How does a binder take hold of a surface where greasy side chains lie among charged ones? The site on this target, a bacterial DUF2283 domain-containing protein, sets isoleucines, methionines and phenylalanines beside lysines and aspartates. Covering the first group releases water favourably, while burying the second is costly unless they find partners.

The target sequence is: MKISYDPKIDAMYICFKSGKYDRTKKITDDILVDVTKKGDVLGLEILDAKKQFGDIKQAKIEFSPKPSYQSA

The binder, a nanobody, starts as: QVQLVESGGGLVQAGGSLRLSCAASGYTDSIGIMGWFRQAPGKEREGVAAMFRKSGTTLYADSVKGRFTISRDKGKNTVYLQMDSLKPEDTATYYCAAVSQTLGGYISEQWGQGTQVTVSS

Backbone model:
């Protein structure tokens, strides 16, 4: 399970597993579920996340190592 | 910190029922979501049901909708999974999980140790 939080829009995404995305189901205005064609849950998008968790310090920004690359 | 302890697993015949419990302890006010996952041998762990602690909003995987019910006690620190109309394909280790905010303000996940559910035909 991988969790990310974007403080600019107060949105959290929880990724449960990889798979082929088919559609997003609206549970509520603030809670969305991404599913496969078979209905397997891929992840959750949580809007207005402070309502669920209270004030969130900045989420850990996950940096992929960027290739060293310089153009003039 | 949050600790999770599952109970209620066992062996049951197809068509039967079981109720799983997950008791949370520690810094439980920090919990935003509690839920259940399961993993059958040779398969990836999959989400089963979840409940948002403050709103009580529930969600279910399509494979269990209408058969499984997530609920909680009045204190909101224990969640239950009522499993009805059990099928052999529901056989798995069931894990309780929580998504919570640490004292430092970061979001983390916690897992229980798992409880075995075996459904015989």
């Amino acid at each position: 399970m991988k969790i990310s939080y974007d403080p600019k829009i107060d949105a959290m995404y929880i990724c449960f597993k990889s798979g082929k995305y088919d559609r997003t189901k609206k549970i509520t205005d603030d809670i969305l579920v991404d599913v496969t064609k078979k209905g397997d849950v891929l992840g959750l998008e949580i809007l207005d996340a402070k309502k669920q968790f209270g004030d969130i310090k900045q989420a850990k920004i996950e940096f992929s190592p960027k290739p060293s690359y310089q153009s003039a | 910190q949050v600790q999770l302890v599952e109970s209620g697993g066992g062996l049951v015949q197809a068509g039967g029922s079981l109720r799983l419990s997950c008791a949370a302890s520690g810094y439980t006010d920090s919990i935003g979501i509690m839920g259940w996952f399961r993993q059958a041998p040779g398969k990836e762990r999959e989400g089963v049901a979840a409940m948002f602690r403050k709103s009580g909003t529930t969600l279910y995987a399509d494979s269990v909708k209408g058969r499984f019910t997530i609920s909680r006690d009045k204190g909101k620190n224990t969640v239950y999974l009522q499993m009805d109309s059990l099928k052999p394909e529901d056989t798995a280790t069931y894990y309780c999980a929580a998504v919570s905010q640490t004292l430092g303000g970061y979001i983390s996940e916690q897992w229980g140790q798992g409880t075995q559910v075996t459904v015989s035909s």

Numbering runs sequentially along each chain, with no antibody scheme, and CDR1 to CDR3 are the binder's variable loops. Every structure and outcome here comes from computation, and none from experiment. Each candidate makes changes to the parent sequence, the best binder so far.

## Positions 54, 57 and 107

What do K54Y, T57S and I107V do to complex formation? It is predicted to be disfavoured.

In the parent, K54 and T57 of CDR2 rest on target Q52 and I31, while I107 of CDR3 meets target I3, M12, F53 and I56. The candidate cannot be placed reliably. Two changes each remove a carbon from a nonpolar contact, which may matter, but the tyrosine could also be responsible.

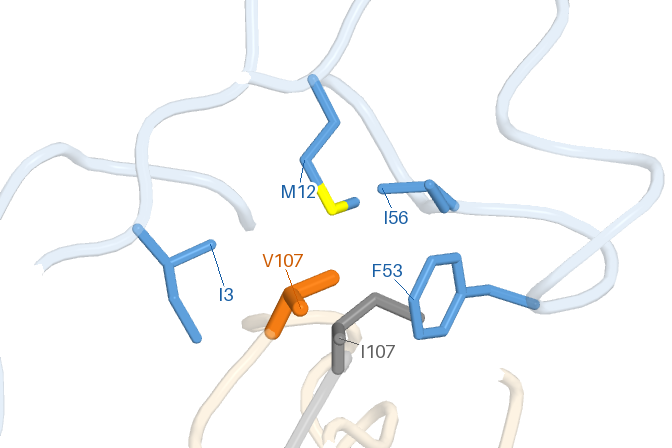
I107V near target I3, M12, F53 and I56, with the old side chain gray, the new one orange and target residues blue. Throughout, dashed lines are the polar contacts of just the one model drawn; a bond that most other predictions lack is treated as absent in the text.

## Positions 100 and 106

Is the S100G, Y106L candidate expected to bind more weakly than the parent, or more strongly? Probably neither; the predictions are roughly equal.

In CDR3, glycine grazes target F53 just as serine does. Leucine settles against target A59, where tyrosine only skims Q58 and K60, and binder Q101 gains a hydrogen bond to the target's F53 backbone. These additions seem to buy little, and the parent stays.

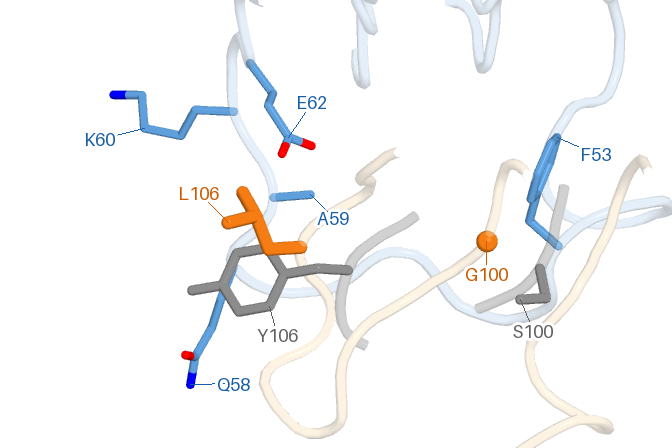
Y106L and S100G with target F53, Q58, A59 and K60.

## Positions 54 and 109

Does binding survive K54Y and E109I intact? No, it is predicted to weaken.

The parent's E109, in CDR3, lies against target M1. Isoleucine might seem a natural partner for methionine, but no dependable arrangement emerges to show it. K54Y is common to both candidates predicted to be weaker, making it a suspect without isolating it.

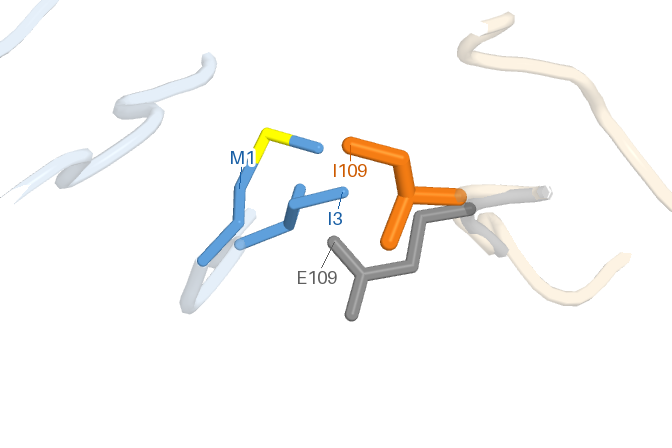
E109I laid onto the parent's pose, beside target M1 and I3.

## Positions 30 and 33

True or false: S30R with I33T makes a weaker binder. True, it is predicted to be much weaker.

Both sit in CDR1 by target F53, which S30 brushes and I33 presses against. The candidate's placement is uncertain. A new charge and a hydroxyl in place of hydrocarbon plausibly suit that nonpolar ring poorly.

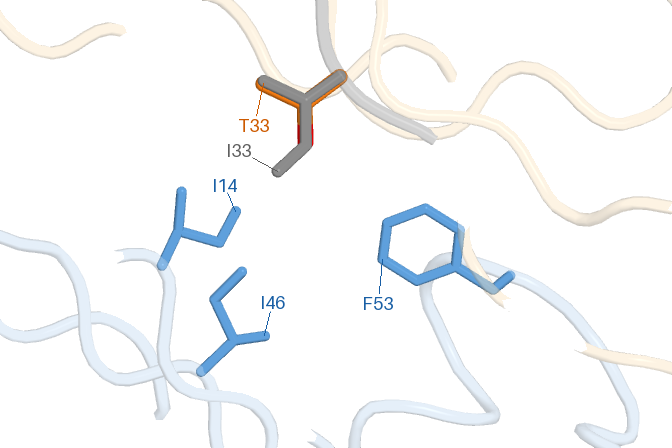
I33T laid onto the parent's pose, near target I14, I46 and F53.

## Positions 32, 54 and 101

What consequence do G32T, K54T and Q101Y have? Modelled binding becomes far weaker.

G32 of CDR1 lies just within reach of target Q52 and F53, and Q101 of CDR3 hydrogen-bonds to the target's D55 backbone. Added bulk at either position might crowd this stretch, though without a trustworthy structure that is conjecture.

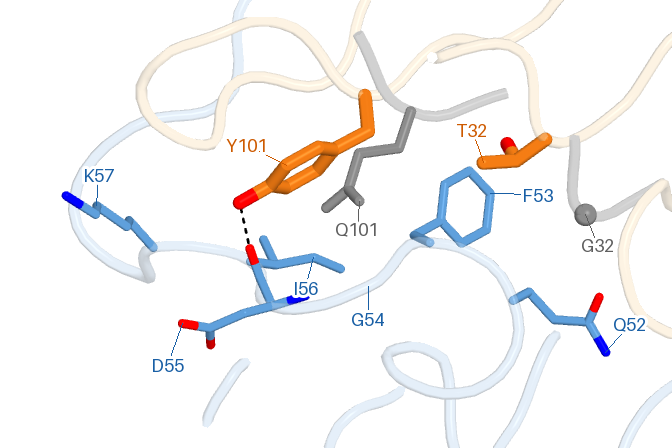
Q101Y and G32T along target Q52 to K57.

## Positions 33 and 101

Does the I33L, Q101V candidate retain less affinity than the parent? No, it is predicted to hold much more.

L33 keeps the contact with target F53. V101 gives up glutamine's hydrogen bond and nestles against target F53 and I56. Binder F52 now reaches that ring too, while I107 leaves it. Covering nonpolar surface is probably worth more here than a bond that water can also supply. The two changes share the credit, and this candidate becomes the parent.

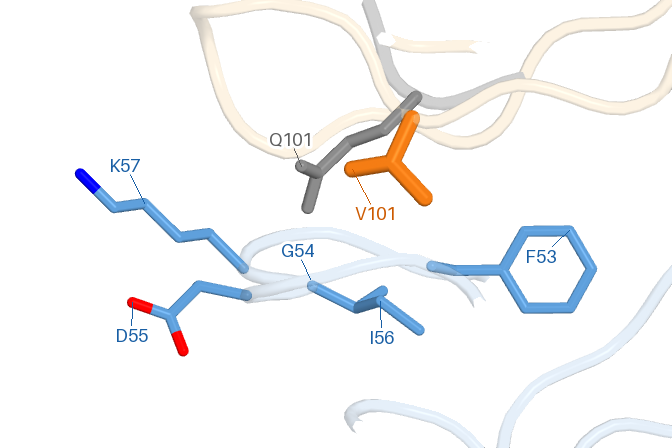
Q101V beside target F53, D55 and I56.

## Positions 32 and 54

How does complex formation respond to G32S and K54R? The prediction is that it is disfavoured.

S32 makes fuller contact with target F53 than glycine does, and R54 leans on target Q52 as lysine does. However, binder V99 in CDR3 loses target I14. Even modest additions may shift the binder off a nonpolar contact elsewhere.

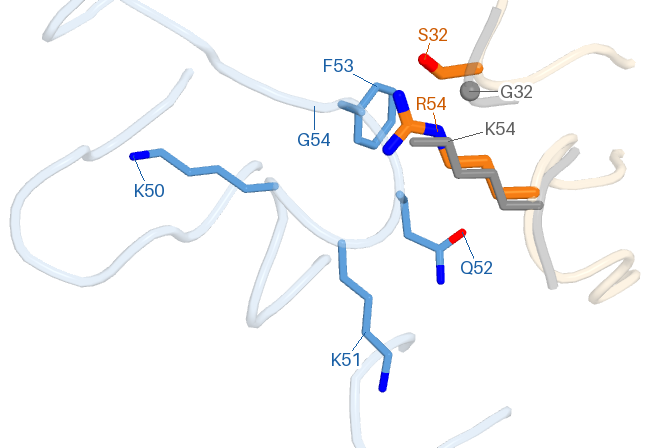
K54R and G32S near target K51, Q52 and F53.

## Positions 32 and 107

Would G32R with I107M be expected to bind more weakly or more strongly? More weakly, the prediction suggests.

R32 lies against target F53 and hydrogen-bonds to its backbone. M107 trades target Y5 for F53 and I61, keeping I3, M12 and I56. Meanwhile binder L33 and V99 both lose target F53, and V99 also loses I14. The longer side chains appear to displace contacts worth more than their own.

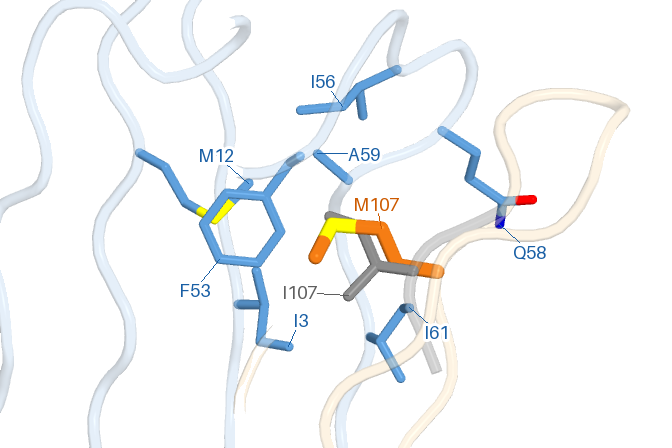
I107M among target I3, M12, F53, I56 and I61.

## Positions 33, 59 and 106

Does binding come through L33G, L59T and Y106W intact? No, it is expected to weaken sharply.

In the parent, L33 covers target F53, L59 of CDR2 meets target L44, and Y106 rests on target Q58. The candidate finds no convincing fit. Stripping hydrocarbon from two nonpolar contacts is a likely cause, although the larger tryptophan may contribute.

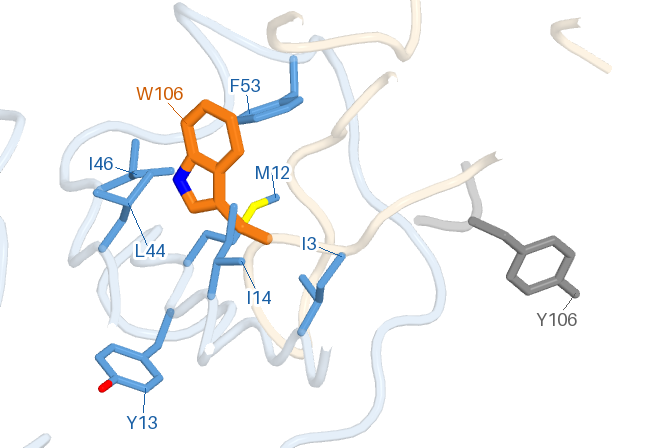
Y106W laid onto the parent's pose, with target I3, M12, I14 and F53.

## Positions 54, 99 and 109

True or false: K54S, V99W and E109V together weaken binding. True, and the predicted loss is large.

S54 leaves target Q52 and only skims K51. W99 keeps valine's contacts with target M1, I14 and F53 but exchanges I3 for F16, and V109 moves from target M1 to F63. Binder F37, F52 and L59 all gain partners. New contacts evidently need not mean better fit, and the big indole may be forcing a rearrangement.

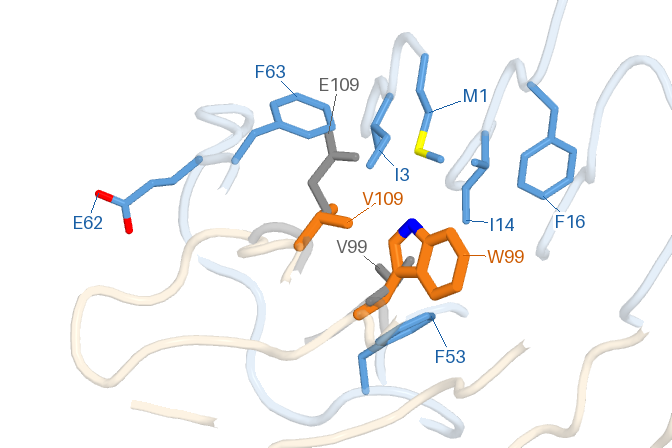
V99W and E109V with target M1, I3, I14, F16, F53 and F63.

## Positions 32 and 59

What follows from G32I and L59Q? Computed binding becomes much weaker.

Isoleucine adds a branched side chain by target Q52 and F53, while glutamine replaces the leucine facing target L44 with an amide. No reliable complex is modelled, so crowding and the burial of a polar group both remain possible explanations.

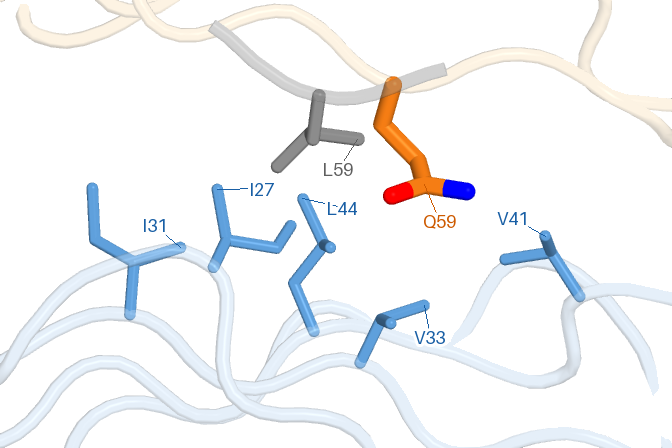
L59Q near target I27, I31, V33, V41 and L44.

## Positions 59 and 107

Does the L59N, I107V candidate retain less affinity than the parent? Yes, far less by prediction.

N59 makes only glancing contact with target I27, V33, V41 and L44, a nonpolar group with little to offer an amide. V107 keeps target I3 and M12 but loses Y5 and I56, gaining A59 and a backbone hydrogen bond with Q58. Binder D62 also loses its salt bridge to target R23. Both changes probably loosen nonpolar packing.

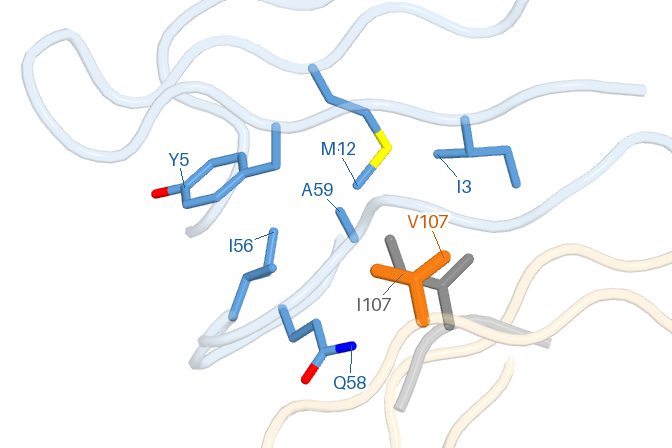
I107V with target I3, Y5, M12, I56, Q58 and A59.

## Positions 101 and 106

What do V101F and Y106V mean for complex formation? It is predicted to be strongly disfavoured.

The parent's V101 sits against target F53 and I56, and its Y106 against target Q58. The candidate has no well-defined placement. Phenylalanine is nonpolar, but, like the tyrosine tried at 101, it may be too large; the loss of Y106 clouds that reading.

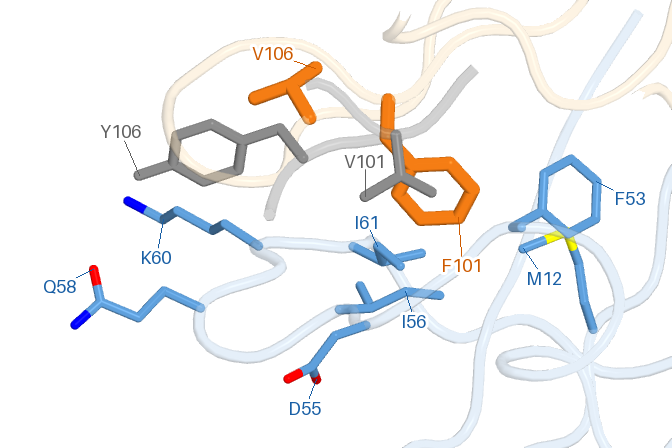
V101F and Y106V near target F53, I56 and Q58.

## Positions 54, 57 and 101

With K54Y, T57I and V101N, is the predicted binding weaker or stronger than the parent's? It is predicted to be much weaker.

Y54 scarcely reaches target Q52, while I57 adds target T28 to I31. N101 still touches target F53 and hydrogen-bonds to the backbone at F53 and D55, but loses I56. Binder I107 regains the target's ring. As with glutamine at 101, hydrogen bonds seem a poor substitute for valine's fit, though the other changes may share the cost.

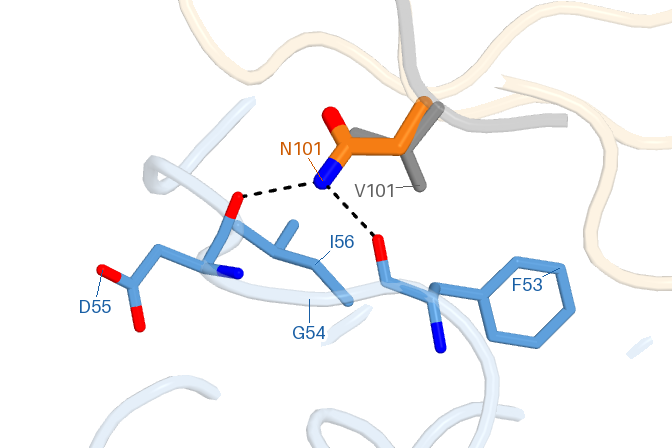
V101N beside target F53, G54, D55 and I56.

## Positions 32 and 105

Is binding intact after G32V and G105T? No, it drops steeply in the prediction.

The parent's G105, in CDR3, forms a backbone-to-backbone hydrogen bond with target K57, and G32 sits by target F53. The candidate's position cannot be settled. Glycine permits close approaches and backbone angles that branched residues resist, and either site may depend on that.

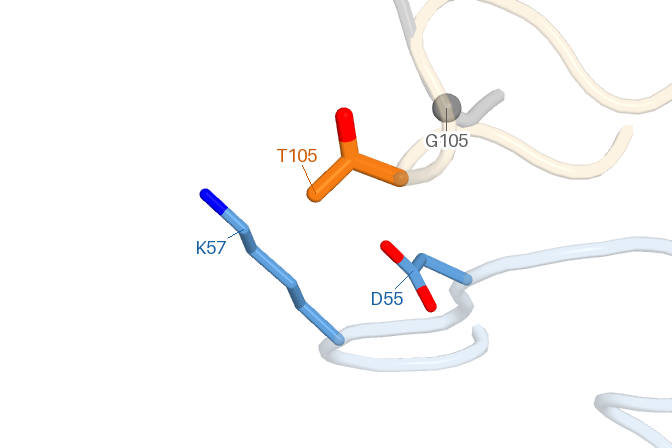
G105T near target D55 and K57.

## Positions 32 and 54 again

True or false: G32Y with K54Q makes a weaker binder. True, the computed binding is far weaker.

In the parent, both positions border target Q52. This candidate yields no credible docked structure, so contacts cannot explain the loss. Every replacement of G32 so far accompanies weaker predicted binding, which hints at limited room, though none comes alone.

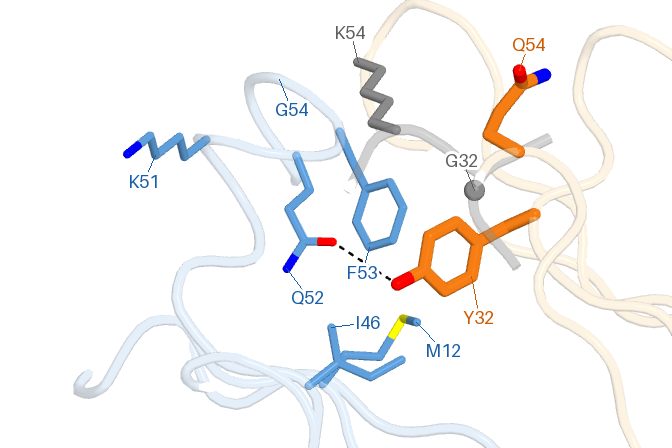
G32Y and K54Q near target K51, Q52 and F53.

## Positions 59, 103 and 104

What effect do L59I, L103N and G104S have? Predicted binding becomes stronger.

I59 keeps target L44 and adds V33, and framework F37 of the binder gains target M1. In CDR3, position 103 has no lasting target contact before or after, and 104 still only brushes target K57. Isoleucine's fit is the most visible explanation, but the other two could help through loop shape or solvation. All three are carried into the new parent.

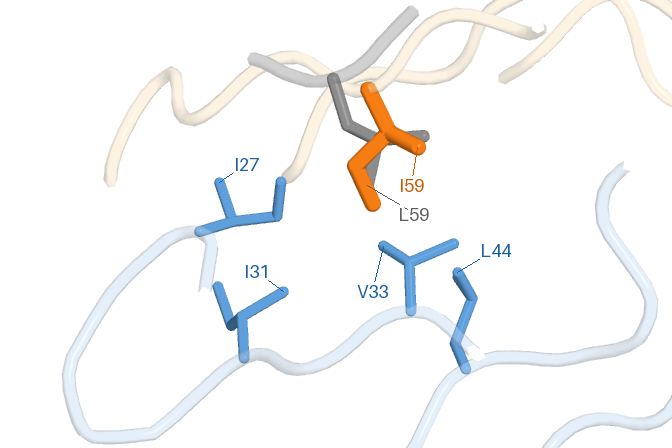
L59I among target I27, I31, V33 and L44.

## Positions 101 and 104

Does the V101R, S104G candidate retain less affinity than the parent? Yes, it is predicted to retain less.

R101 hydrogen-bonds to the target's F53 backbone and lies along G54 and I56, while the restored G104 still skims target K57. Binder I107 picks up target F53, but L33 and F52 lose it, and F37 loses target M1. The long, charged arginine probably disturbs the cluster around the ring.

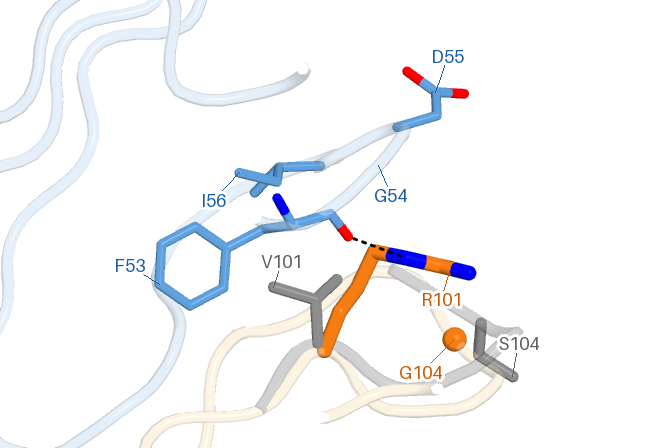
V101R and S104G near target F53, G54, D55 and I56.

## Positions 59 and 99

How does the complex fare with I59V and V99F? Its formation is predicted to be disfavoured.

V59 keeps target V33 and L44 with one carbon fewer. F99 keeps target M1, I3 and I14 but loses F53. Binder F52 also loses that ring, and E109 loses target M1. As with tryptophan, an aromatic at 99 may be too bulky, though the smaller valine at 59 could cost something too.

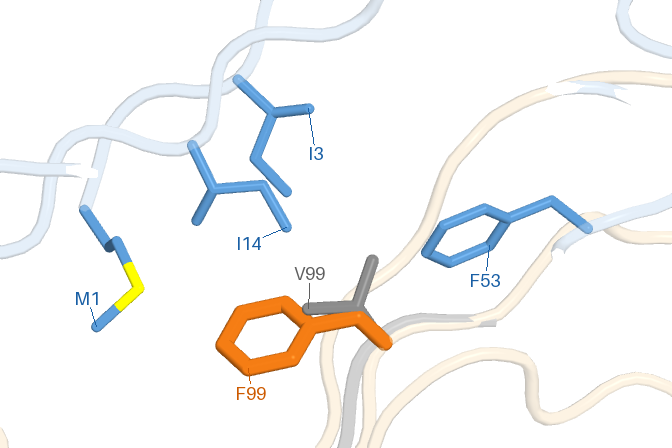
V99F with target M1, I3, I14 and F53.

## What the target asks of a binder

The best design carries I33L, L59I, Q101V, L103N and G104S. It is predicted to bind far better than the start, with a confidently modelled interface.

Its sequence is: QVQLVESGGGLVQAGGSLRLSCAASGYTDSIGLMGWFRQAPGKEREGVAAMFRKSGTTIYADSVKGRFTISRDKGKNTVYLQMDSLKPEDTATYYCAAVSVTNSGYISEQWGQGTQVTVSS

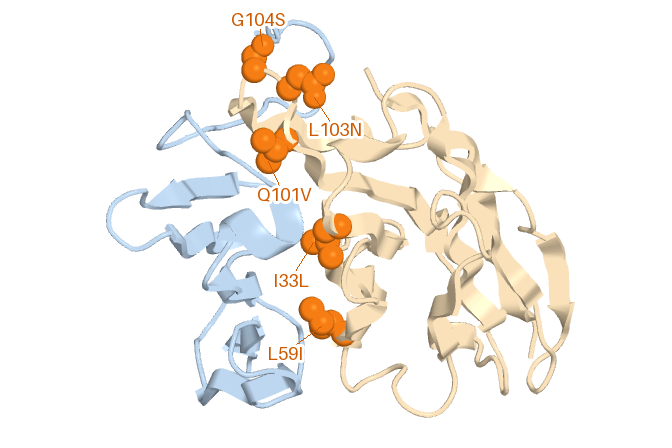
The final complex, target pale blue and binder pale orange, with side chains that differ from the start as orange spheres.

So what do the predictions favour? Chiefly, they favour close-fitting nonpolar side chains around target F53: leucine at binder position 33, valines at 99 and 101, and the unvaried F52. V99 also reaches target M1, I3 and I14, and V101 reaches I56. Isoleucine suits both 107, against target I3, Y5, M12 and I56, and 59, against target V33 and L44.

Around that core, the predictions favour keeping glycine at 32 and 105, and lysine at 54 beside target Q52. The binder's framework adds F37 and W111 on target M1 and a salt bridge from D62 to target K25, though their worth is untested.

They disfavour aromatics at 99 and 101, polar residues at 33, 59 and 101, and extra hydrogen bonds that come at the expense of nonpolar fit. Because changes always arrive in groups, each of these preferences is an inference from the pattern across candidates.